This site on a MepB family protein from Bacteroidota asks a binder to cover exposed hydrophobic side chains while also accommodating charges of both signs. A helix mixes nonpolar residues with lysine and arginine, the adjoining loop presents valines, a tryptophan and free backbone groups, and glutamates lie to one side.

Target sequence: MNKNIKEQLSLIQELIPEKFEFTNPEFEEESKDYWACRFSINEKIVLYRKAKITPTKVGQFVTLWKREVKGPIAPFHIDDDFDLVIIFTVNENEIGQFVFPKSVLVLKGIVSTNVKEGKRGFRVYPPWDVAVNKQAIRTQKWQLNYFLKITDNSINKAKAQELFMSNEN

Starting design, a 79-residue minibinder: MKKMTAEEFLKELREFQTKIKNAKTKEEAKKEQREMNEFVWDAIDNVEFSKEDDKEMTRILEEIYDKYLYSGAYVRFLQ

Computed backbone of the complex, before any changes:
């Protein structure tokens, strides 16, 4: 698992269209099944995860939680020190990643605020999934605004610049 | 943005189902699936669905996925 994470991070570095400055990843001891790690890209702090396919449900599941010092797992919070969440997705030869700014995840109720608790896990819907009900369709629709498809070891450079280099509110 | 009836929406989904079923390559099936998804995303908030229409939409989309698009369904393109 840890060896596979380093290989996937090397692929991300090769596929980013500009030479970004990356810090060495700090792997999280928990959530290793989701390749949990933390690193920086050009001073933006990234939480990285790989989503999992679940055989009987459309979409892919990912955990996004932290463990407080003396407590159970908790959703991430708006005041936590991170800027982006990257969710790597793969299904056979279909590969891509979501690049979610923290602000979007707050707006969508995934990251907590002081008045609303977020979620410890959620589903992502890459473009190759067929969402079958209105809620899933609407979720896929907004998520795909943040998706970078990987095609034959290439990506859309303009979209990557938008997602990684934008100072999104 | 034009309103669309649920009947028109469901008819379009069935046309996509036919195109995906009749696709001759995996690439063609994926192309039609992408076009179907874009149609759905553009239309979903502009259609008034009865409960019966909502169930029919879900049934059609599940059938398209289960029969023609999940990875096992691509056996039909093996050569």

The binder engaged the site mainly through its second and third helices and the loop between them. All structures and binding changes described here are a computational model's predictions, not experimental observations. Each round made one mutation in the best design so far and was judged against that design.

In round 1, D45V came out far behind in the prediction. Binder D45, in the connecting loop, had formed salt bridges with target R138 and K141, whereas the valine variant could not be placed reliably on the target. Removing the negative partner of these basic residues probably took away an anchor.

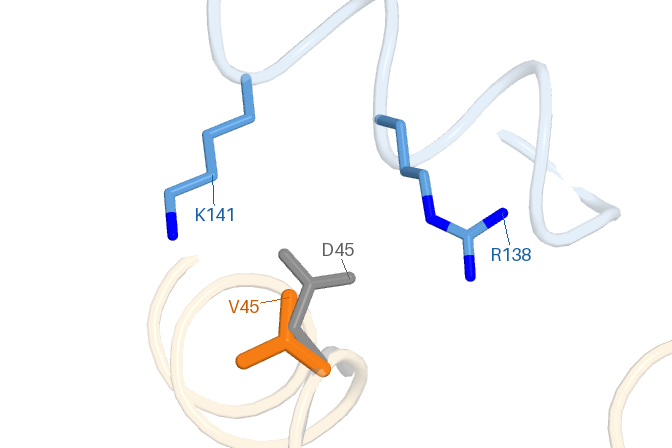
D45V beside target R138 and K141, with the old side chain in gray, the new one in orange and target residues in blue. Only one of the repeated predictions is pictured each time, with dashes for its possible hydrogen bonds; only those that persist from model to model count as bonds in the text.

Round 2 tried V40P, which ranked far worse. V40, in the binder's second helix, had rested against target I137, and with proline no dependable binding arrangement emerged. Proline lacks the amide hydrogen needed for helical hydrogen bonding, so it may have distorted the helix itself.

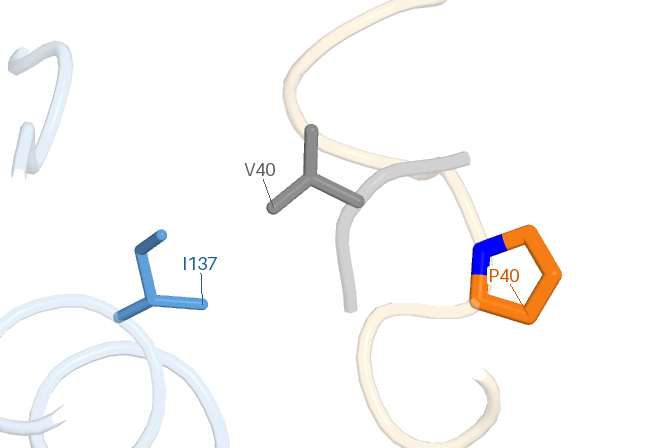
V40P laid onto the earlier design's pose, near target I137.

I44V, in round 3, scored level with the starting design. Near the end of the second helix, valine lay against target K134 and I137 just as isoleucine had. The extra carbon of isoleucine apparently added little.

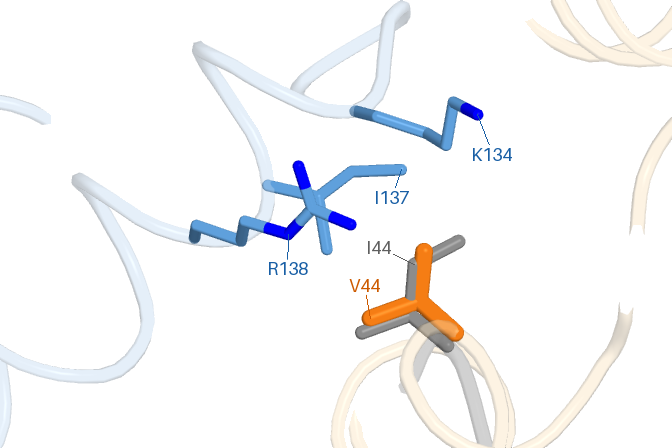
I44V with target K134, I137 and R138.

Round 4's L61I made the binder far less likely to bind, by the model. From the third helix, leucine had touched both V130 and V132 in the target loop, but isoleucine reached only V132. Binder M36 also lost target V130, and binder W41 stopped packing against target K141. The two side chains are the same size, so branching closer to the backbone probably spoiled the fit.

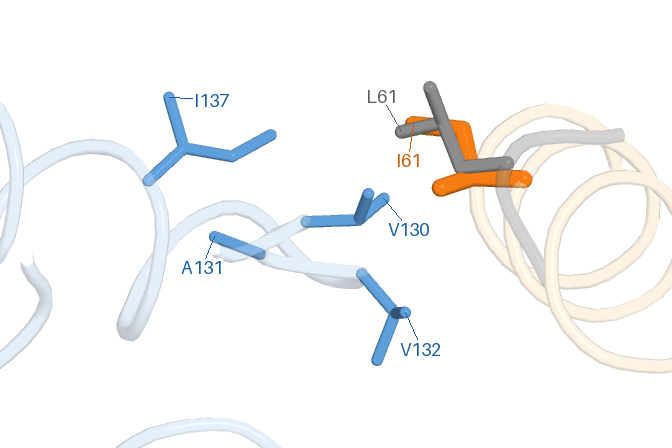
L61I with target V130, A131, V132 and I137.

In round 5, S71K came out ahead in the prediction and was carried forward. The serine, in a loop after the binder's third helix, had hydrogen-bonded to target E92, while lysine made no persistent contact with the target. The contacts therefore did not explain the gain, though longer-range attraction to that glutamate may have contributed.

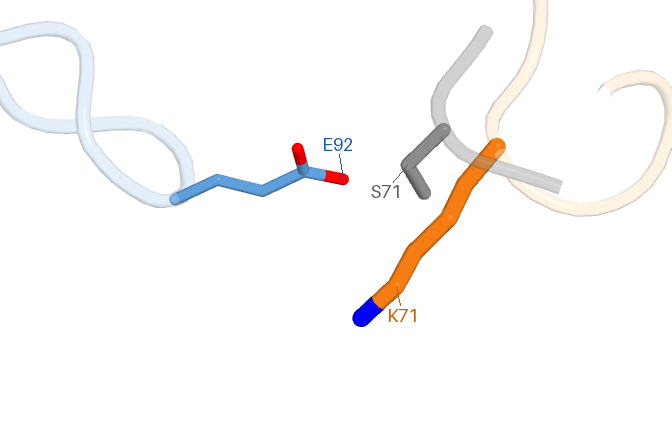
S71K near target E92.

Y65F, in round 6, scored far below the S71K design. The third-helix tyrosine had leaned on target V130, and phenylalanine met target V58 instead. Only a hydroxyl was removed, and no hydrogen bond from it to the target had appeared, so the size of the loss was hard to explain.

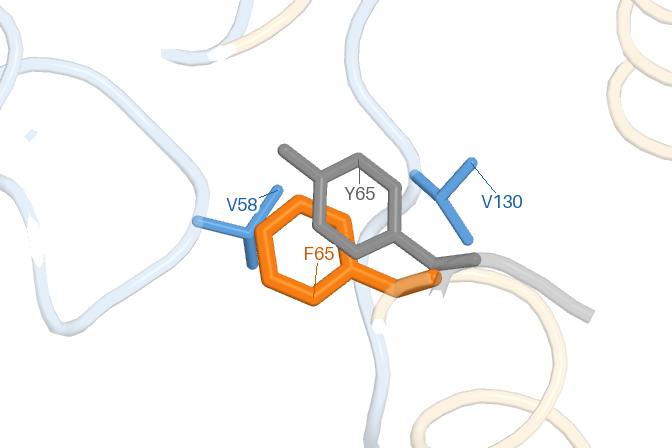
Y65F with target V58 and V130.

Round 7 introduced Q33K and left the ranking essentially unchanged. Like the glutamine at this second-helix position, lysine hydrogen-bonded to the backbone of target W128 and lay against target V130. Its positive charge found no salt bridge.

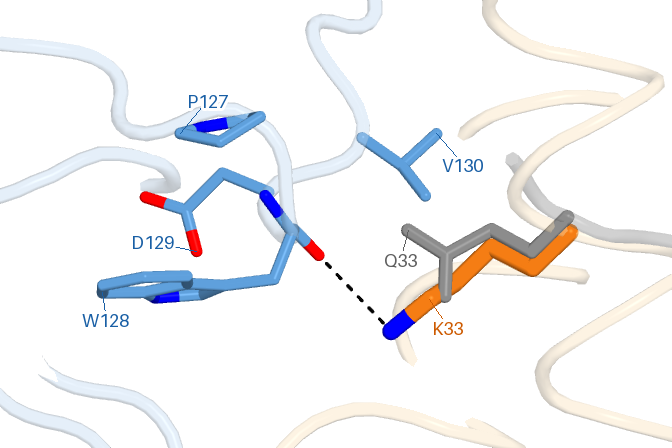
Q33K beside target P127, W128, D129 and V130.

With R34S in round 8, the design ranked worse. In the S71K design, this second-helix arginine had paired with target E94 and rested on W128, despite the like charge of target K149 nearby. Serine kept no lasting hold on the target, and binder M57 lost its contact with target K134. Binder Q33 gained a hydrogen bond to the target's P127 backbone and binder L61 touched target V130, but these gains apparently did not make up for the arginine.

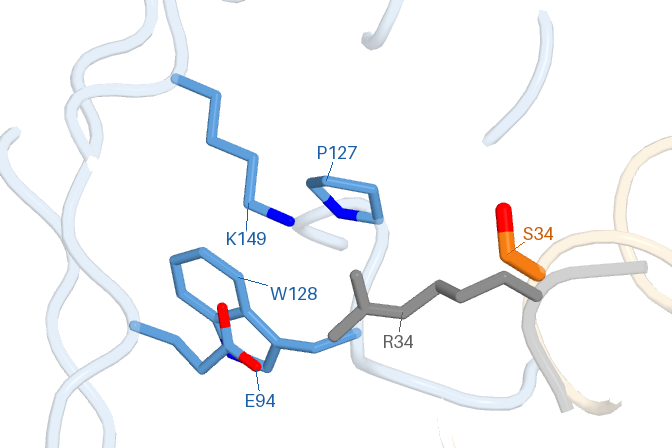
R34S with target E94, P127, W128 and K149.

L69V, in round 9, came out about even in the prediction. The third-helix leucine had only grazed target V130, and valine brushed V130 and W128 just as lightly, as expected for a peripheral position. Binder K71 gained packing against target I53 and a backbone hydrogen bond with target N91, without a clear benefit, so leucine stayed.

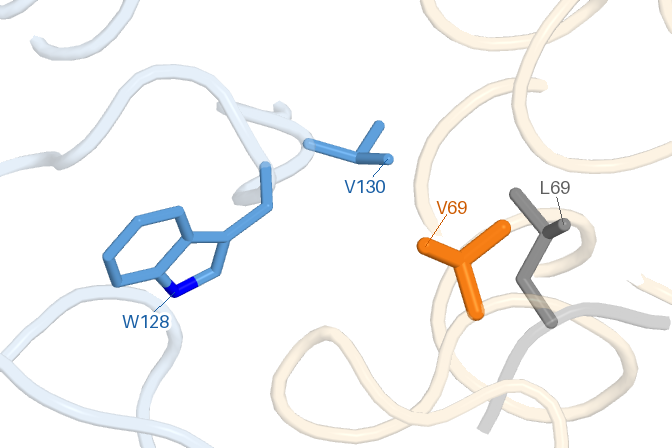
L69V near target W128 and V130.

Round 10 tested I44W, which scored far below the best design so far. Isoleucine had fitted against target K134 and I137, but the model found no convincing complex with tryptophan. Since valine had been tolerated here, the likely problem was too little room for a large ring.

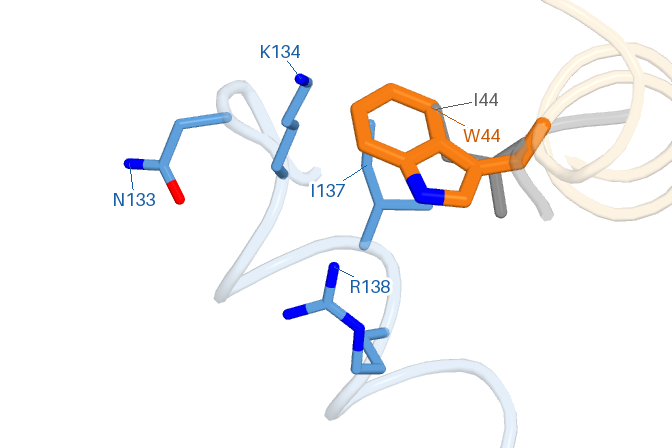
I44W with target N133, K134, I137 and R138.

In round 11, K71E left the binder less likely to bind, by the model. Lysine had held no stable contact, and the new glutamate came just within reach of target E92, where like charges would repel. The order of lysine, then serine, then glutamate suggested that this loop position responded to charge.

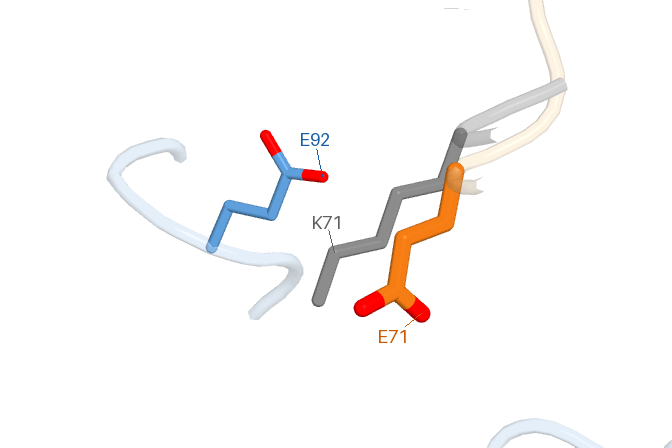
K71E near target E92.

Q33R, in round 12, scored above the S71K design and was kept alongside that mutation. Glutamine's hydrogen bond to the target's W128 backbone gave way to a salt bridge with target E94, and arginine packed against both W128 and V130. Binder L61 also regained target V130. Because lysine had made no difference here, arginine's reach and flat guanidinium group probably mattered more than charge alone.

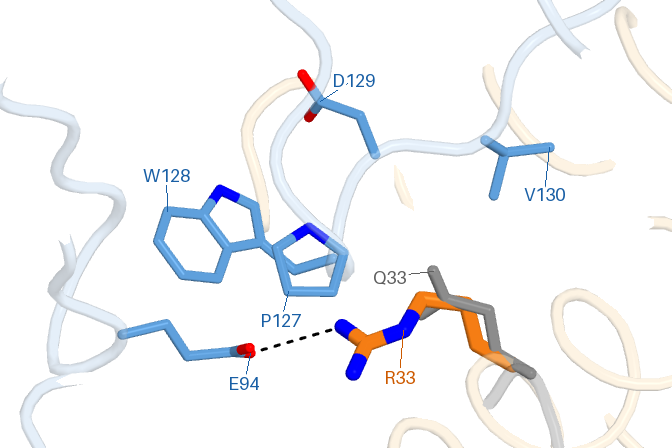
Q33R with target E94, P127, W128, D129 and V130.

Round 13's N37I ranked far worse than the S71K+Q33R design. From the second helix, asparagine had hydrogen-bonded to the backbone of target P127 and D129. Isoleucine offered only nonpolar contact with target V130, probably leaving those backbone groups covered but without a partner.

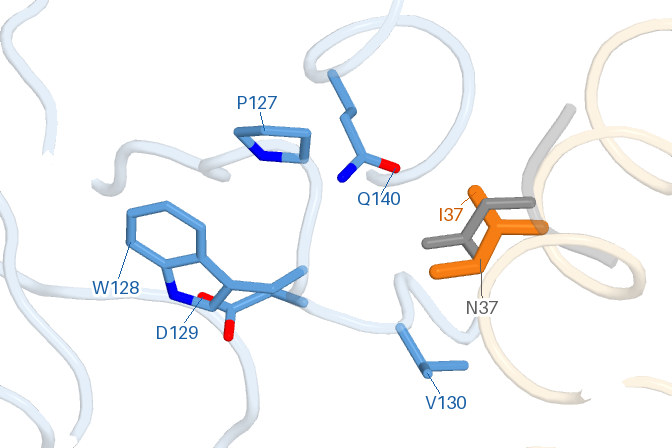
N37I with target P127, W128, D129, V130 and Q140.

E62Q, in round 14, was about as likely to bind as the best design so far, by the model. The third-helix glutamate had packed against target V132, and glutamine touched it only lightly. Neither the charge nor that contact seemed to matter much, and glutamate remained.

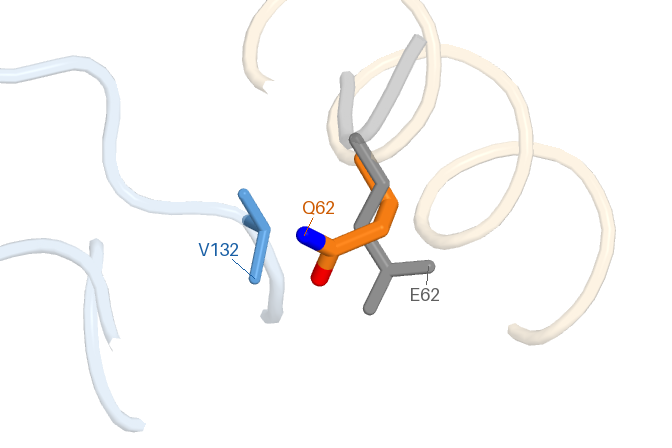
E62Q beside target V132.

In round 15, F49Y came out far behind in the prediction. Phenylalanine, in the binder's connecting loop, had lain against target K134, whereas the tyrosine variant had no trustworthy placement. The added hydroxyl may have been crowded or buried without a partner, at the interface or within the binder.

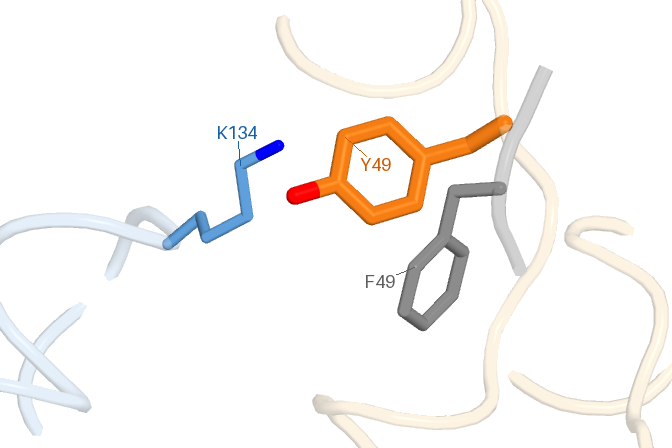
F49Y beside target K134.

Round 16 made M57V, and the design ranked worse. Methionine had extended from the third helix to target N133, K134 and I137, while valine maintained none of those contacts. The short, branched side chain probably could not span the gap.

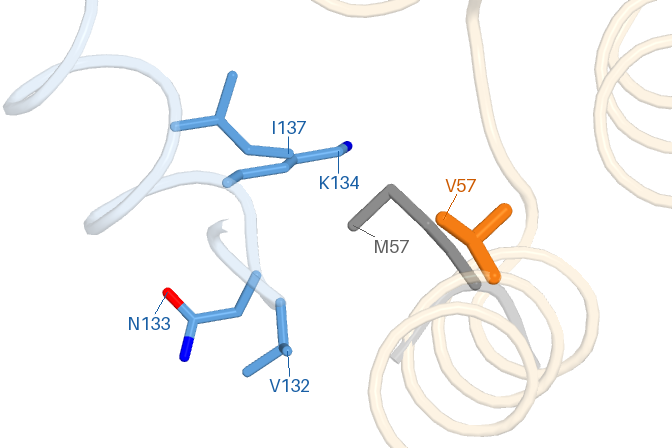
M57V with target V132, N133, K134 and I137.

The best design overall was S71K+Q33R, which ranked far better than the start and had a confidently predicted interface.

Final sequence: MKKMTAEEFLKELREFQTKIKNAKTKEEAKKERREMNEFVWDAIDNVEFSKEDDKEMTRILEEIYDKYLYKGAYVRFLQ

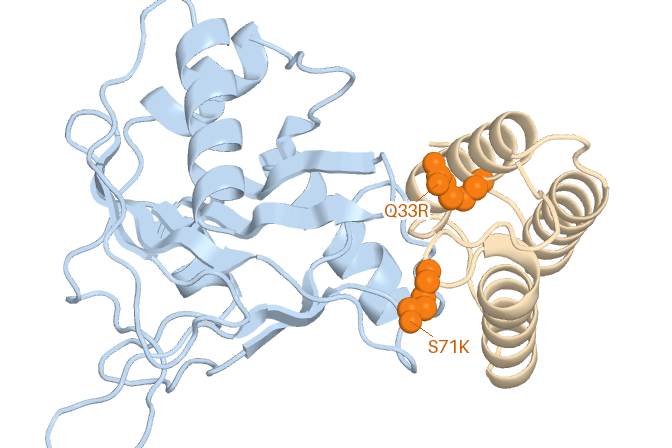
The final complex, with the target in pale blue, the binder in pale orange and the side chains changed by S71K+Q33R as orange spheres.

Against the target's helix, the predictions favored an acidic residue at binder position 45 for R138 and K141, and closely fitted nonpolar side chains around K134 and I137. That meant valine at 40, isoleucine or valine at 44, phenylalanine at 49 and a long methionine at 57. Binder W41 also lay across target P127, Q140, K141 and L144, and binder D54 paired with target K134, but neither was tested.

Along the target's loop, the predictions favored asparagine at binder position 37 to satisfy the backbone, leucine at 61 over V130 and V132, and tyrosine at 65. That tyrosine ended up against target V58, as the disfavored phenylalanine had, so its advantage remained unexplained. Toward target E92 and E94, the preference was for positive charge, with arginine at binder position 33 and lysine at 71. Arginine also ranked better than serine at 34, although it had no evident target contact in the final complex. Positions 62 and 69 tolerated the conservative mutations tried.

The model disfavored proline at 40, a bulky ring at 44, a short side chain at 57, an acid near target E92 and nonpolar replacements for the polar anchors at 37 and 45. Even mutations as small as L61I, Y65F and F49Y carried large predicted losses, so those positions appeared to need an exact fit.